Mutating a nanobody against a DUF4279 domain-containing protein

The target was a DUF4279 domain-containing protein from Planococcaceae, and the sequence used may represent a single domain of it.

Target sequence: MSSCTNIYCSLNFVSNEVVDLKEFRKDFQLYERLTWVKGDLQFPEYETSTRLESRITIRSEISENNDGESIINAFFEDLLQKKERLLQLKEIYSGEIFFEIIINLESDDSPIVRLQSPHLAFLTELDATLDSYVYDYKERA

The site combined strands, which carried the target's Val14, Arg55, Phe98, Glu100 and Tyr133, with loops bearing its Arg33, Trp36, Phe43 and Glu53. The binder was a nanobody that met this surface with its three variable loops, CDR1, CDR2 and CDR3, and some framework residues.

Starting nanobody sequence: QVQLVESGGGLVQAGGSLRLSCAASGFFSRNLPMAWYRQAPGKEREWVAAIAFLGGTTKYADSVKGRFTISRDNAKNTVYLQMNSLKPEDTAVYYCYVESEYDYWGQGTQVTVSA

Folding the sequences together gives this model.
């Protein structure tokens, strides 16, 4: 059974304000594991474990066949349709946007991540940071 | 594979200082919040300090406020806990924690403060 490099990306909206998650859920499917509101308890058993900032994560599908380009393109196309809403929320909550590309690397693969000109322009318009992360799974190979 | 490795623990006399480090591979630079926890023998694990991603905002348990400082060095994928004015009640195993796709805990480093 082959284990392939997979690629996914996320748009992460971070704010020092308490946000109303319903305003995000209207237009976006949130990745709930990495979504929280400032002041929420991180762990119920630790009353002082309050979240110091709000984070909303929107995550792409995960590639299952080394086709990261298709996943990245589809995610950008969906987000582009919602650009004006993202800009509105950014202004309302003084949000900062961090776009992440995550590569779960298997030992023999050399993946290519390619961003198209319209996608780069979109990130620029959002004043977004772009980060790329590689997680190495070589011990499995 | 993601790993967190704490270091910097040891034996120190009351009033002394130690600096703990938590080295992370692969995800520390994902701009995620990070925390330190500790567990004394026979007691429950307790939260000690946290550092937010945006703006570097920090928060501390009342028992350590003013004595401990959390910080991060993204170039080294490392987070630190500077512990000053140590007391015997600070004796514990200290764990770093990062919340990502999974909850990641380090193996822990022992801090022992003698009277």
């Amino acid at each position: 059974m082959s284990s392939c490099t997979n690629i996914y990306c996320s748009l992460n909206f971070v704010s020092n304000e308490v946000v109303d998650l319903k305003e995000f859920r209207k237009d976006f499917q949130l990745y709930e594991r990495l979504t929280w509101v400032k002041g929420d308890l991180q762990f119920p058993e630790y009353e002082t474990s309050t979240r110091l900032e709000s984070r909303i994560t929107i995550r792409s599908e995960i590639s299952e066949n080394n086709d990261g380009e298709s996943i990245i393109n589809a995610f950008f196309e969906d987000l582009l349709q919602k650009k004006e809403r993202l800009l509105q929320l950014k202004e309302i909550y003084s949000g900062e946007i961090f776009f992440e590309i995550i590569i779960n690397l298997e030992s023999d693969d050399s993946p290519i991540v390619r961003l198209q000109s319209p996608h780069l322009a979109f990130l620029t318009e959002l004043d977004a940071t772009l980060d790329s992360y590689v997680y190495d799974y070589k011990e499995r190979a | 594979q993601v790993q967190l490795v704490e270091s910097g623990g040891g034996l120190v006399q009351a009033g002394g200082s130690l600096r703990l480090s938590c080295a992370a591979s692969g995800f520390f630079s994902r701009n995620l919040p990070m925390a330190w926890y500790r567990q004394a023998p026979g007691k429950e694990r307790e939260w000690v300090a946290a550092i937010a991603f945006l703006g570097g905002t920090t928060k501390y348990a009342d028992s350590v406020k003013g004595r401990f400082t959390i910080s991060r060095d993204n170039a080294k994928n490392t987070v630190y806990l500077q512990m000053n004015s140590l007391k015997p009640e600070d004796t514990a195993v200290y764990y770093c924690y990062v919340e990502s796709e999974y909850d990641y805990w380090g193996q822990g480093t022992q801090v022992t403060v003698s009277a």

All structures and binding outcomes described here were computed, and none was measured. Residues are numbered sequentially along each chain, not by an antibody scheme. Target residues are identified as such, and all others belong to the binder. Each variant was built on the best design so far and compared with it.

Variant 1. Phe28Thr replaced a CDR1 residue that had no steady contact with the target. The mutation was predicted to be tolerated, without gain, and was not kept. Thr28 packed against the target's Tyr133, but Arg30 stopped doing so and Asn31 lost hydrogen bonds to the target's Arg55 and Asp131. The gains and losses may have cancelled.

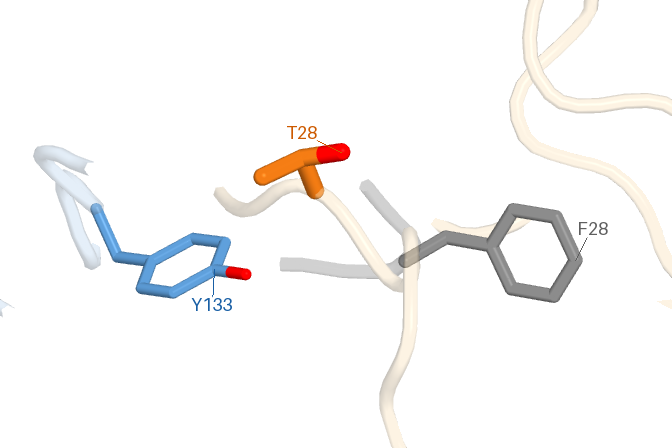
Phe28Thr beside the target's Tyr133, with the old binder laid onto the new pose, the old side chain in gray, the new one in orange and target residues in blue. Dashes in these pictures mark polar contacts in a single prediction; the text counts only contacts that most of the models share.

Variant 2. Gly26Leu + Phe53Asn changed a CDR1 glycine that grazed the target's Val134 and Tyr135, and a CDR2 ring that packed on its Val14 and Phe98. Predicted binding stayed level, so the starting design remained. Leu26 made only glancing contact. Asn53 gave up the packing but kept a backbone hydrogen bond to the target's Glu53, suggesting that the ring was dispensable.

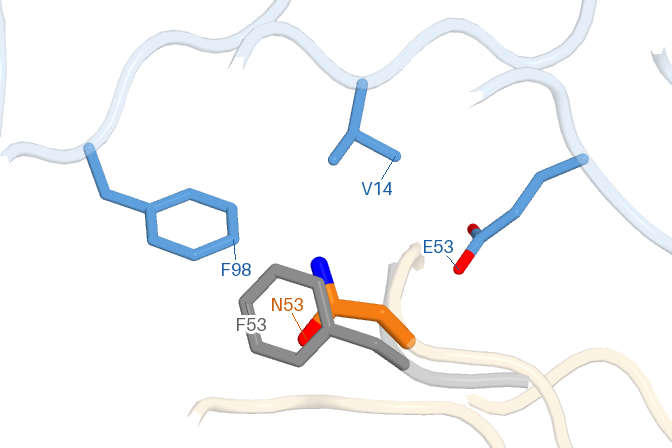
Phe53Asn with the target's Val14, Glu53 and Phe98.

Variant 3. Leu54Tyr altered a CDR2 residue that lay against the target's Val14 and Glu96 and formed a backbone hydrogen bond with its Glu53. The modelled interface deteriorated, and the mutation was dropped. Tyr54 reached the target's Phe98 but lost leucine's contacts. The larger ring probably could not sit where the compact aliphatic side chain had.

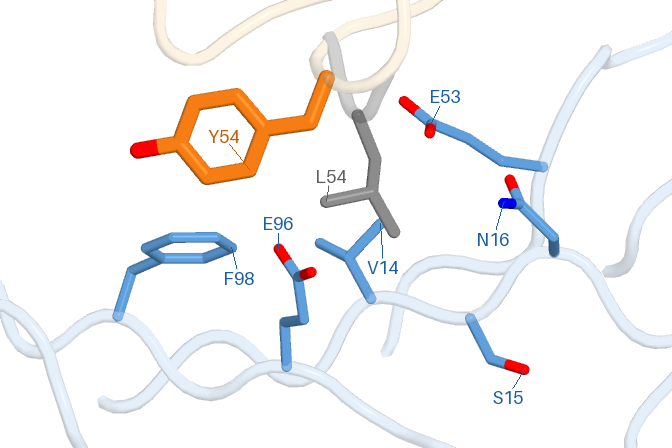
Leu54Tyr among the target's Val14, Glu53, Glu96 and Phe98.

Variant 4. Thr57Val mutated a CDR2 residue that only brushed the target's Leu52. The variant was predicted to bind about as well and was set aside. Swapping a hydroxyl for a methyl group let Val57 pack on that leucine, but this peripheral contact apparently added little.

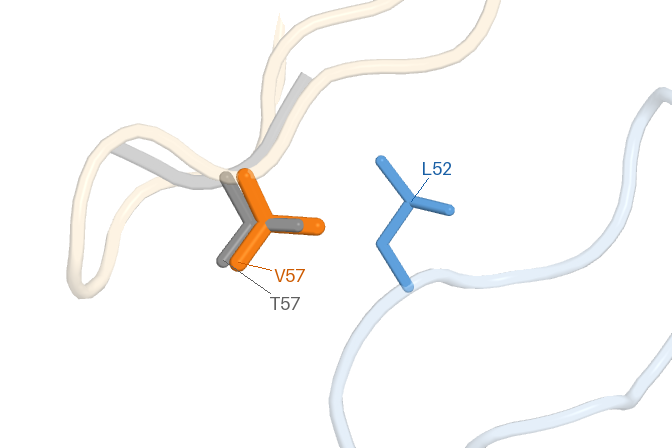
Thr57Val next to the target's Leu52.

Variant 5. Leu54Ile + Ser100Gly revisited the leucine on the target's Val14 and Glu96, along with a CDR3 serine whose backbone bonded to the target's Arg33. The pair was predicted to be neutral and was not retained. Ile54 reproduced leucine's contacts, as might be expected of a similarly sized aliphatic residue. Gly100 preserved the backbone bond, which needed no side chain.

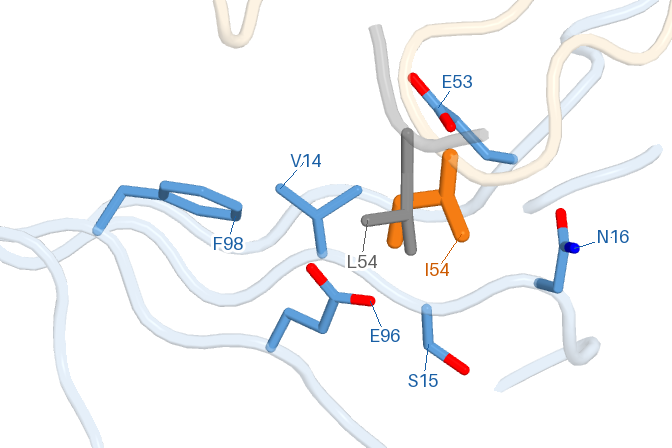
Leu54Ile with the target's Val14, Glu53, Glu96 and Phe98.

Variant 6. Leu32Asp + Ser100Lys put charges in place of a CDR1 leucine that barely reached the target's Arg55 and the serine bonded to its Arg33. The modelled interface neither improved nor deteriorated, and both mutations were left behind. Asp32 found no steady partner, and Lys100 lost the backbone bond. Glu99 gained a salt bridge to the target's Arg33, which may have compensated.

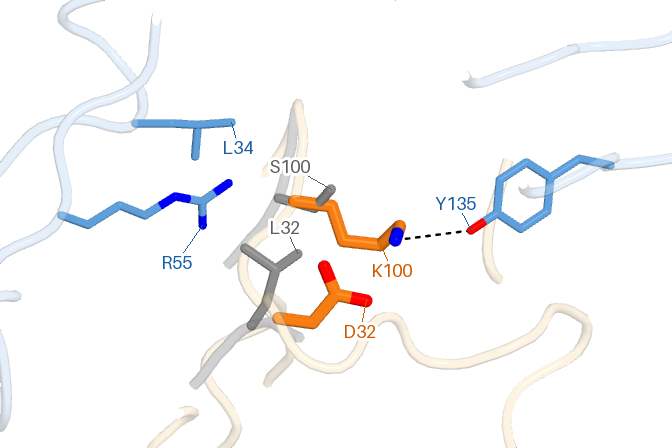
Leu32Asp and Ser100Lys near the target's Leu34, Arg55 and Tyr135.

Variant 7. Phe53Ala + Gly55Asp changed the CDR2 ring on the target's Val14 and Phe98, and a glycine with no steady contact. This variant was predicted to bind better and became the best design so far. Ala53 kept the backbone bond to the target's Glu53, while Asp55 sat near that same glutamate, a normally unfavorable pairing. In CDR1, Phe27 gained a backbone bond to the target's Tyr135, and Ser29 a hydrogen bond to its Glu100. The binder may have settled differently, but this variant could not apportion credit between the mutations.

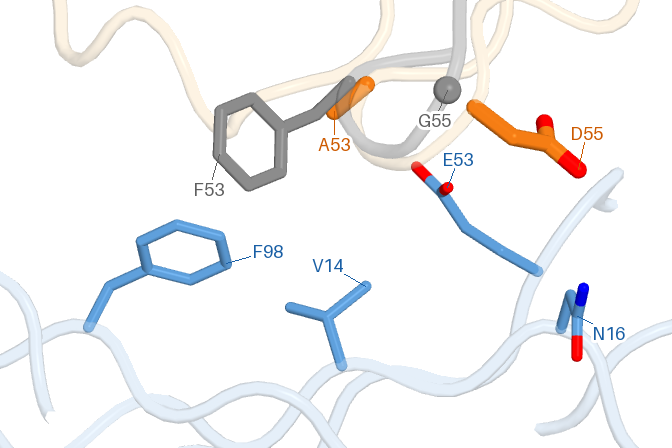
Phe53Ala and Gly55Asp with the target's Val14, Asn16, Glu53 and Phe98.

Variant 8. Leu32Thr + Ser100Gly replaced the leucine, which now packed on the target's Arg55, and the serine bonded to its Arg33. The combination was predicted to be damaging and was discarded. Thr32 scarcely touched the arginine, and Gly100 lost the backbone bond. Glycine had been tolerated in variant 5, which cast suspicion on the shorter threonine, although the background had changed.

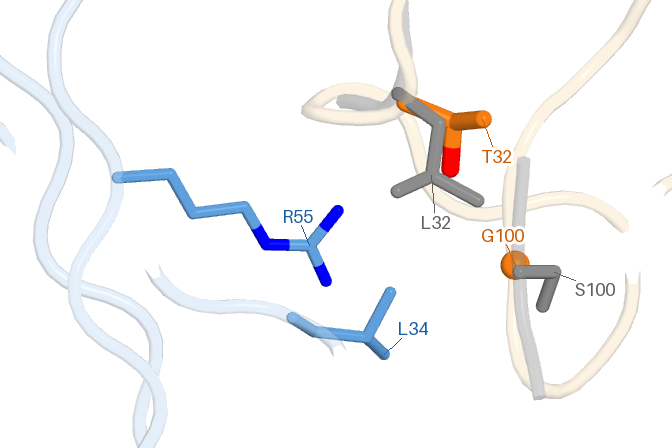
Leu32Thr and Ser100Gly near the target's Leu34 and Arg55.

Variant 9. Phe27Leu + Glu99Val altered residues in CDR1 and CDR3. Phe27 had packed on the target's Tyr133 and bonded through the backbone to its Tyr135, while Glu99 had a hydrogen bond to its Gln42 and a salt bridge to its Arg51. The variant was predicted to bind worse and was rejected. Leu27 packed on the target's Tyr135, and Val99 on its Leu34 and Trp36. Hydrophobic contact may have been a poor substitute for the glutamate's polar bonds, though either mutation could have been responsible.

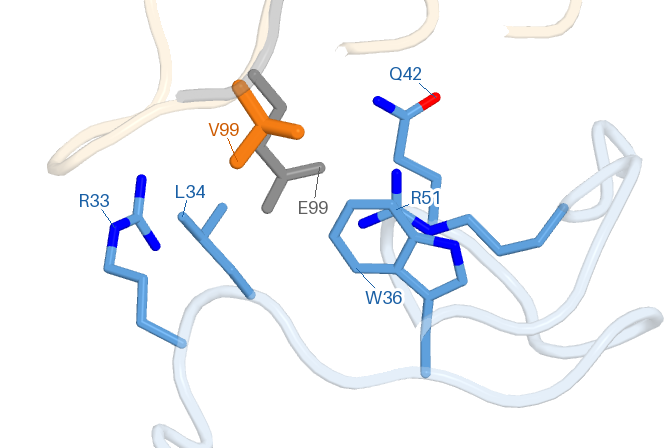
Glu99Val among the target's Arg33, Leu34, Trp36, Gln42 and Arg51.

Variant 10. Ser100Gln lengthened the CDR3 residue whose backbone bonded to the target's Arg33. Predicted binding was essentially unchanged, and serine stayed. Gln100 kept the bond and added no contact of its own, consistent with a position that worked mainly through its backbone.

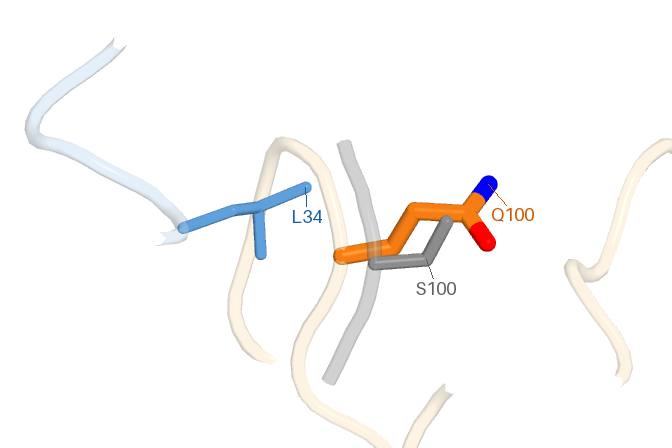
Ser100Gln beside the target's Leu34.

Variant 11. Leu32Ile + Tyr97Val changed the leucine against the target's Arg55 and a CDR3 tyrosine against its Phe43. The modelled interface deteriorated sharply, and neither mutation was kept. Ile32 only skimmed the arginine, and Val97 had no steady contact. Glu99 and Ser100 also lost their hydrogen bonds to the target's Gln42 and Arg33. Removing the ring may have unsettled CDR3, but its effect could not be separated from that of the isoleucine.

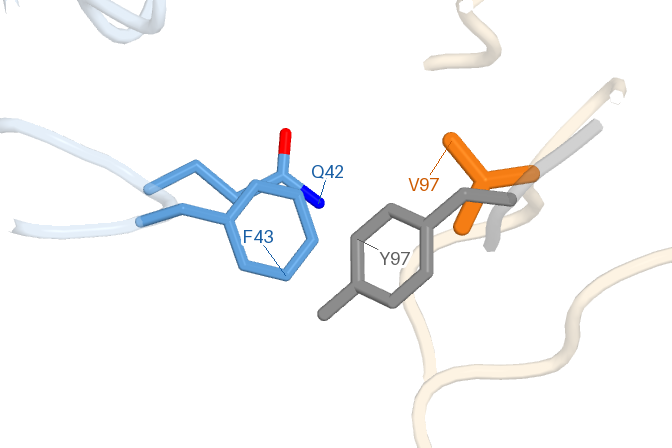
Tyr97Val near the target's Gln42 and Phe43.

Variant 12. Leu32Tyr alone replaced the leucine that packed on the target's Arg55. The variant was predicted to bind far better and became the best design so far. Tyr32 still lay against the arginine, and it also packed on and hydrogen-bonded to the target's Glu100. A long ring with a hydroxyl tip probably suited this charged patch by offering both a packing surface and a hydrogen bond donor. Contacts elsewhere in CDR1 shifted too, with Gly26 and Phe28 forming backbone bonds to the target's Tyr135 and Tyr133, respectively.

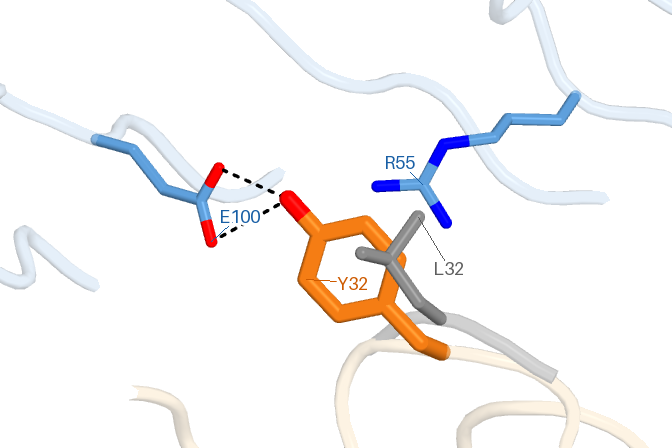
Leu32Tyr with the target's Arg55 and Glu100.

Variant 13. Ala53Phe restored the original ring where alanine had made just a backbone bond to the target's Glu53. The reversal was predicted to be damaging, so alanine stayed. Phe53 packed on the target's Val14, Glu53 and Phe98, but Arg30 lost a salt bridge to the target's Glu96, and Pro33 lost contact with its Glu53. The bulky ring seemed to gain local packing at the expense of CDR1, which supported a role for alanine in the earlier improvement.

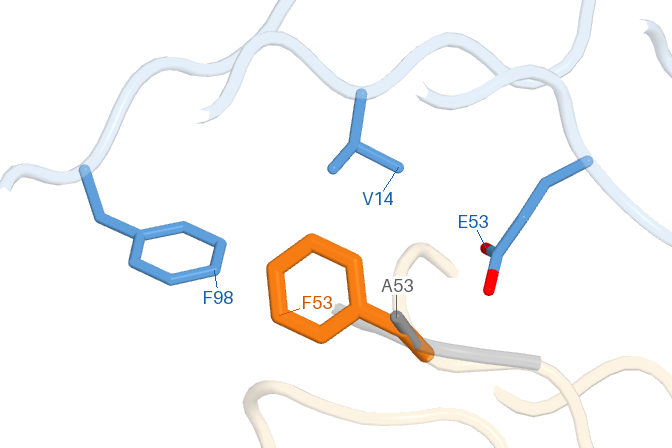
Ala53Phe with the target's Val14, Glu53 and Phe98.

Variant 14. Ser29Phe + Asn31Tyr introduced rings into CDR1. Ser29 had no steady contact, whereas Asn31 packed on the target's Phe98, hydrogen-bonded to its Asp131 and made a backbone bond to its Arg55. Predicted binding worsened, and the pair was dropped. Phe29 found no partner. Tyr31 packed on the target's Val14, Glu96 and Phe98 but lost asparagine's hydrogen bonds, a plausible source of the decline.

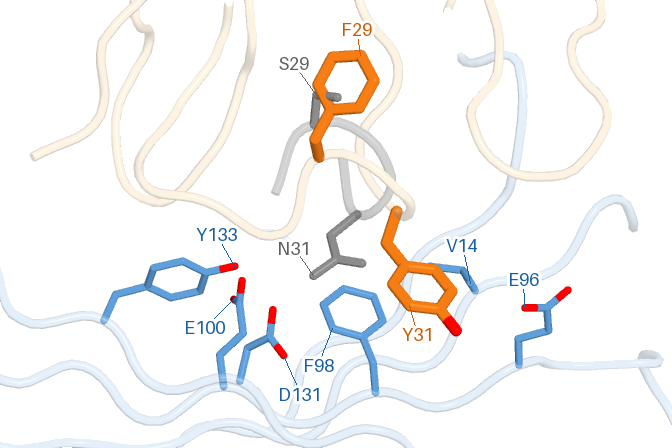
Ser29Phe and Asn31Tyr, with target residues including Val14, Glu96, Phe98 and Asp131.

Variant 15. Phe28Thr + Ala52Gly shrank a CDR1 residue now resting on the target's Asp131 and Tyr133, and a CDR2 residue resting on its Leu52. The changes were predicted to be tolerated but brought no advantage and were not adopted. Thr28 kept the backbone bond to the target's Tyr133 and hydrogen-bonded to its Asp131, perhaps offsetting the lost packing. Gly52 made only faint contact.

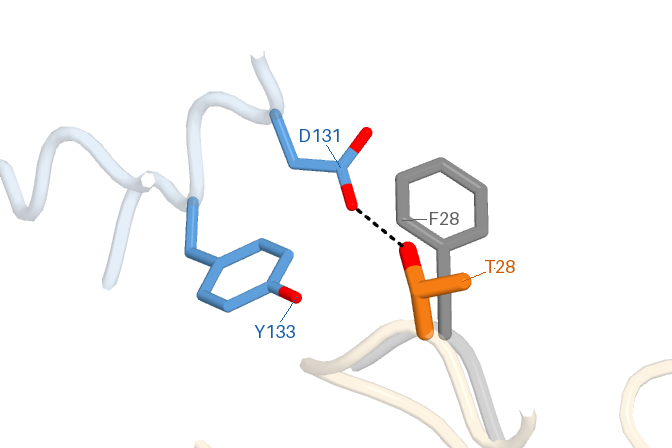
Phe28Thr beside the target's Asp131 and Tyr133.

Variant 16. Asn31Tyr + Thr57Ser changed the asparagine bonded to the target's Arg55 and Asp131, and a threonine that grazed its Asn16 and Leu52. The variant was predicted to bind worse and was discarded. Ser57 remained marginal. Tyr31 kept the backbone bond and reached the target's Thr129, but again lost the bond to its Asp131. That shared loss suggested that asparagine fitted better, although Asn31Tyr was never tested alone.

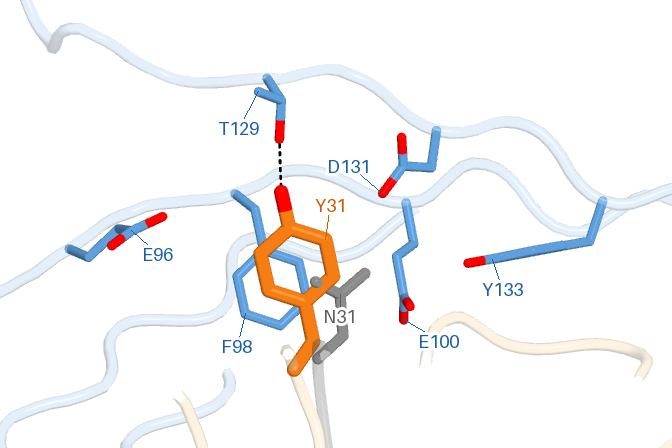
Asn31Tyr, with target residues including Phe98, Thr129 and Asp131.

Variant 17. Ala52Gly removed the methyl group that packed on the target's Leu52. The modelled interface was about as good as before, and alanine was retained. Gly52 barely met the target's Leu52 and Glu53, so the methyl contact probably contributed little.

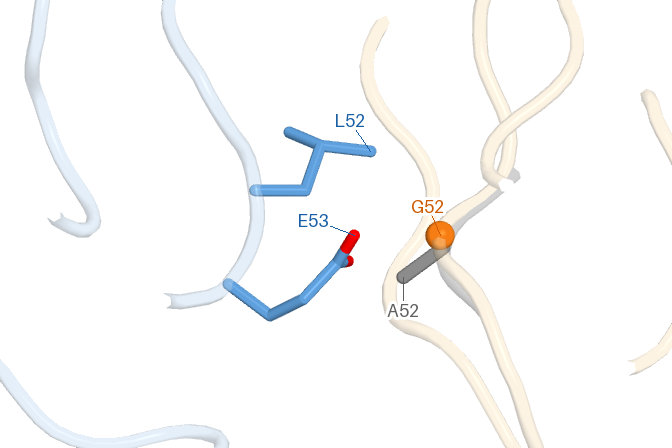
Ala52Gly near the target's Leu52 and Glu53.

The best design overall was variant 12, which carried Leu32Tyr + Phe53Ala + Gly55Asp. It was predicted to bind far better than the starting nanobody, and its interface was modelled with confidence.

Final nanobody sequence: QVQLVESGGGLVQAGGSLRLSCAASGFFSRNYPMAWYRQAPGKEREWVAAIAALDGTTKYADSVKGRFTISRDNAKNTVYLQMNSLKPEDTAVYYCYVESEYDYWGQGTQVTVSA

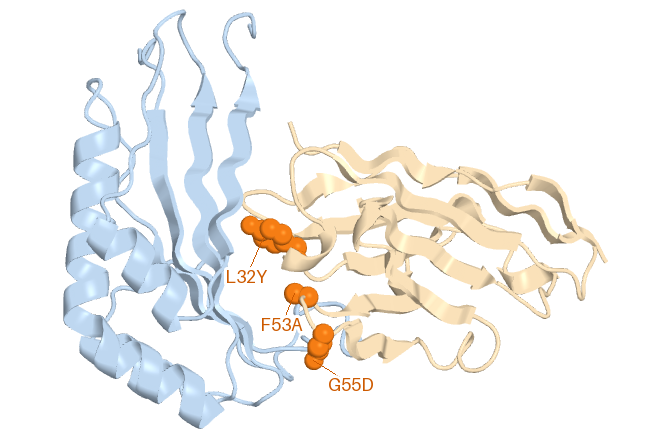
The whole final complex, with the target in pale blue, the binder in pale orange and side chains that differ from the start as orange spheres.

For this target, the predictions most clearly favored tyrosine at binder position 32, spanning the target's Arg55 and Glu100. In CDR2 they favored alanine over phenylalanine at 53, with a backbone bond to the target's Glu53, and leucine or isoleucine over tyrosine at 54, against its Val14 and Glu96. Asp55 was carried along without proof of its own value.

With less certainty, because the mutations came in pairs, the predictions favored keeping a small polar residue at 31 for the target's Asp131, an aromatic ring at 97 for its Phe43, and an acid at 99 for its Gln42 and Arg51. Variants with threonine or isoleucine at 32 fared poorly, while positions 28, 52, 57 and 100 accepted some substitutions without benefit. The acidic Glu101 and Asp103, paired with the target's Arg59 and Arg33, were never varied. Overall, the predictions favored packing that preserved or added polar contacts, and argued against extra bulk that displaced them.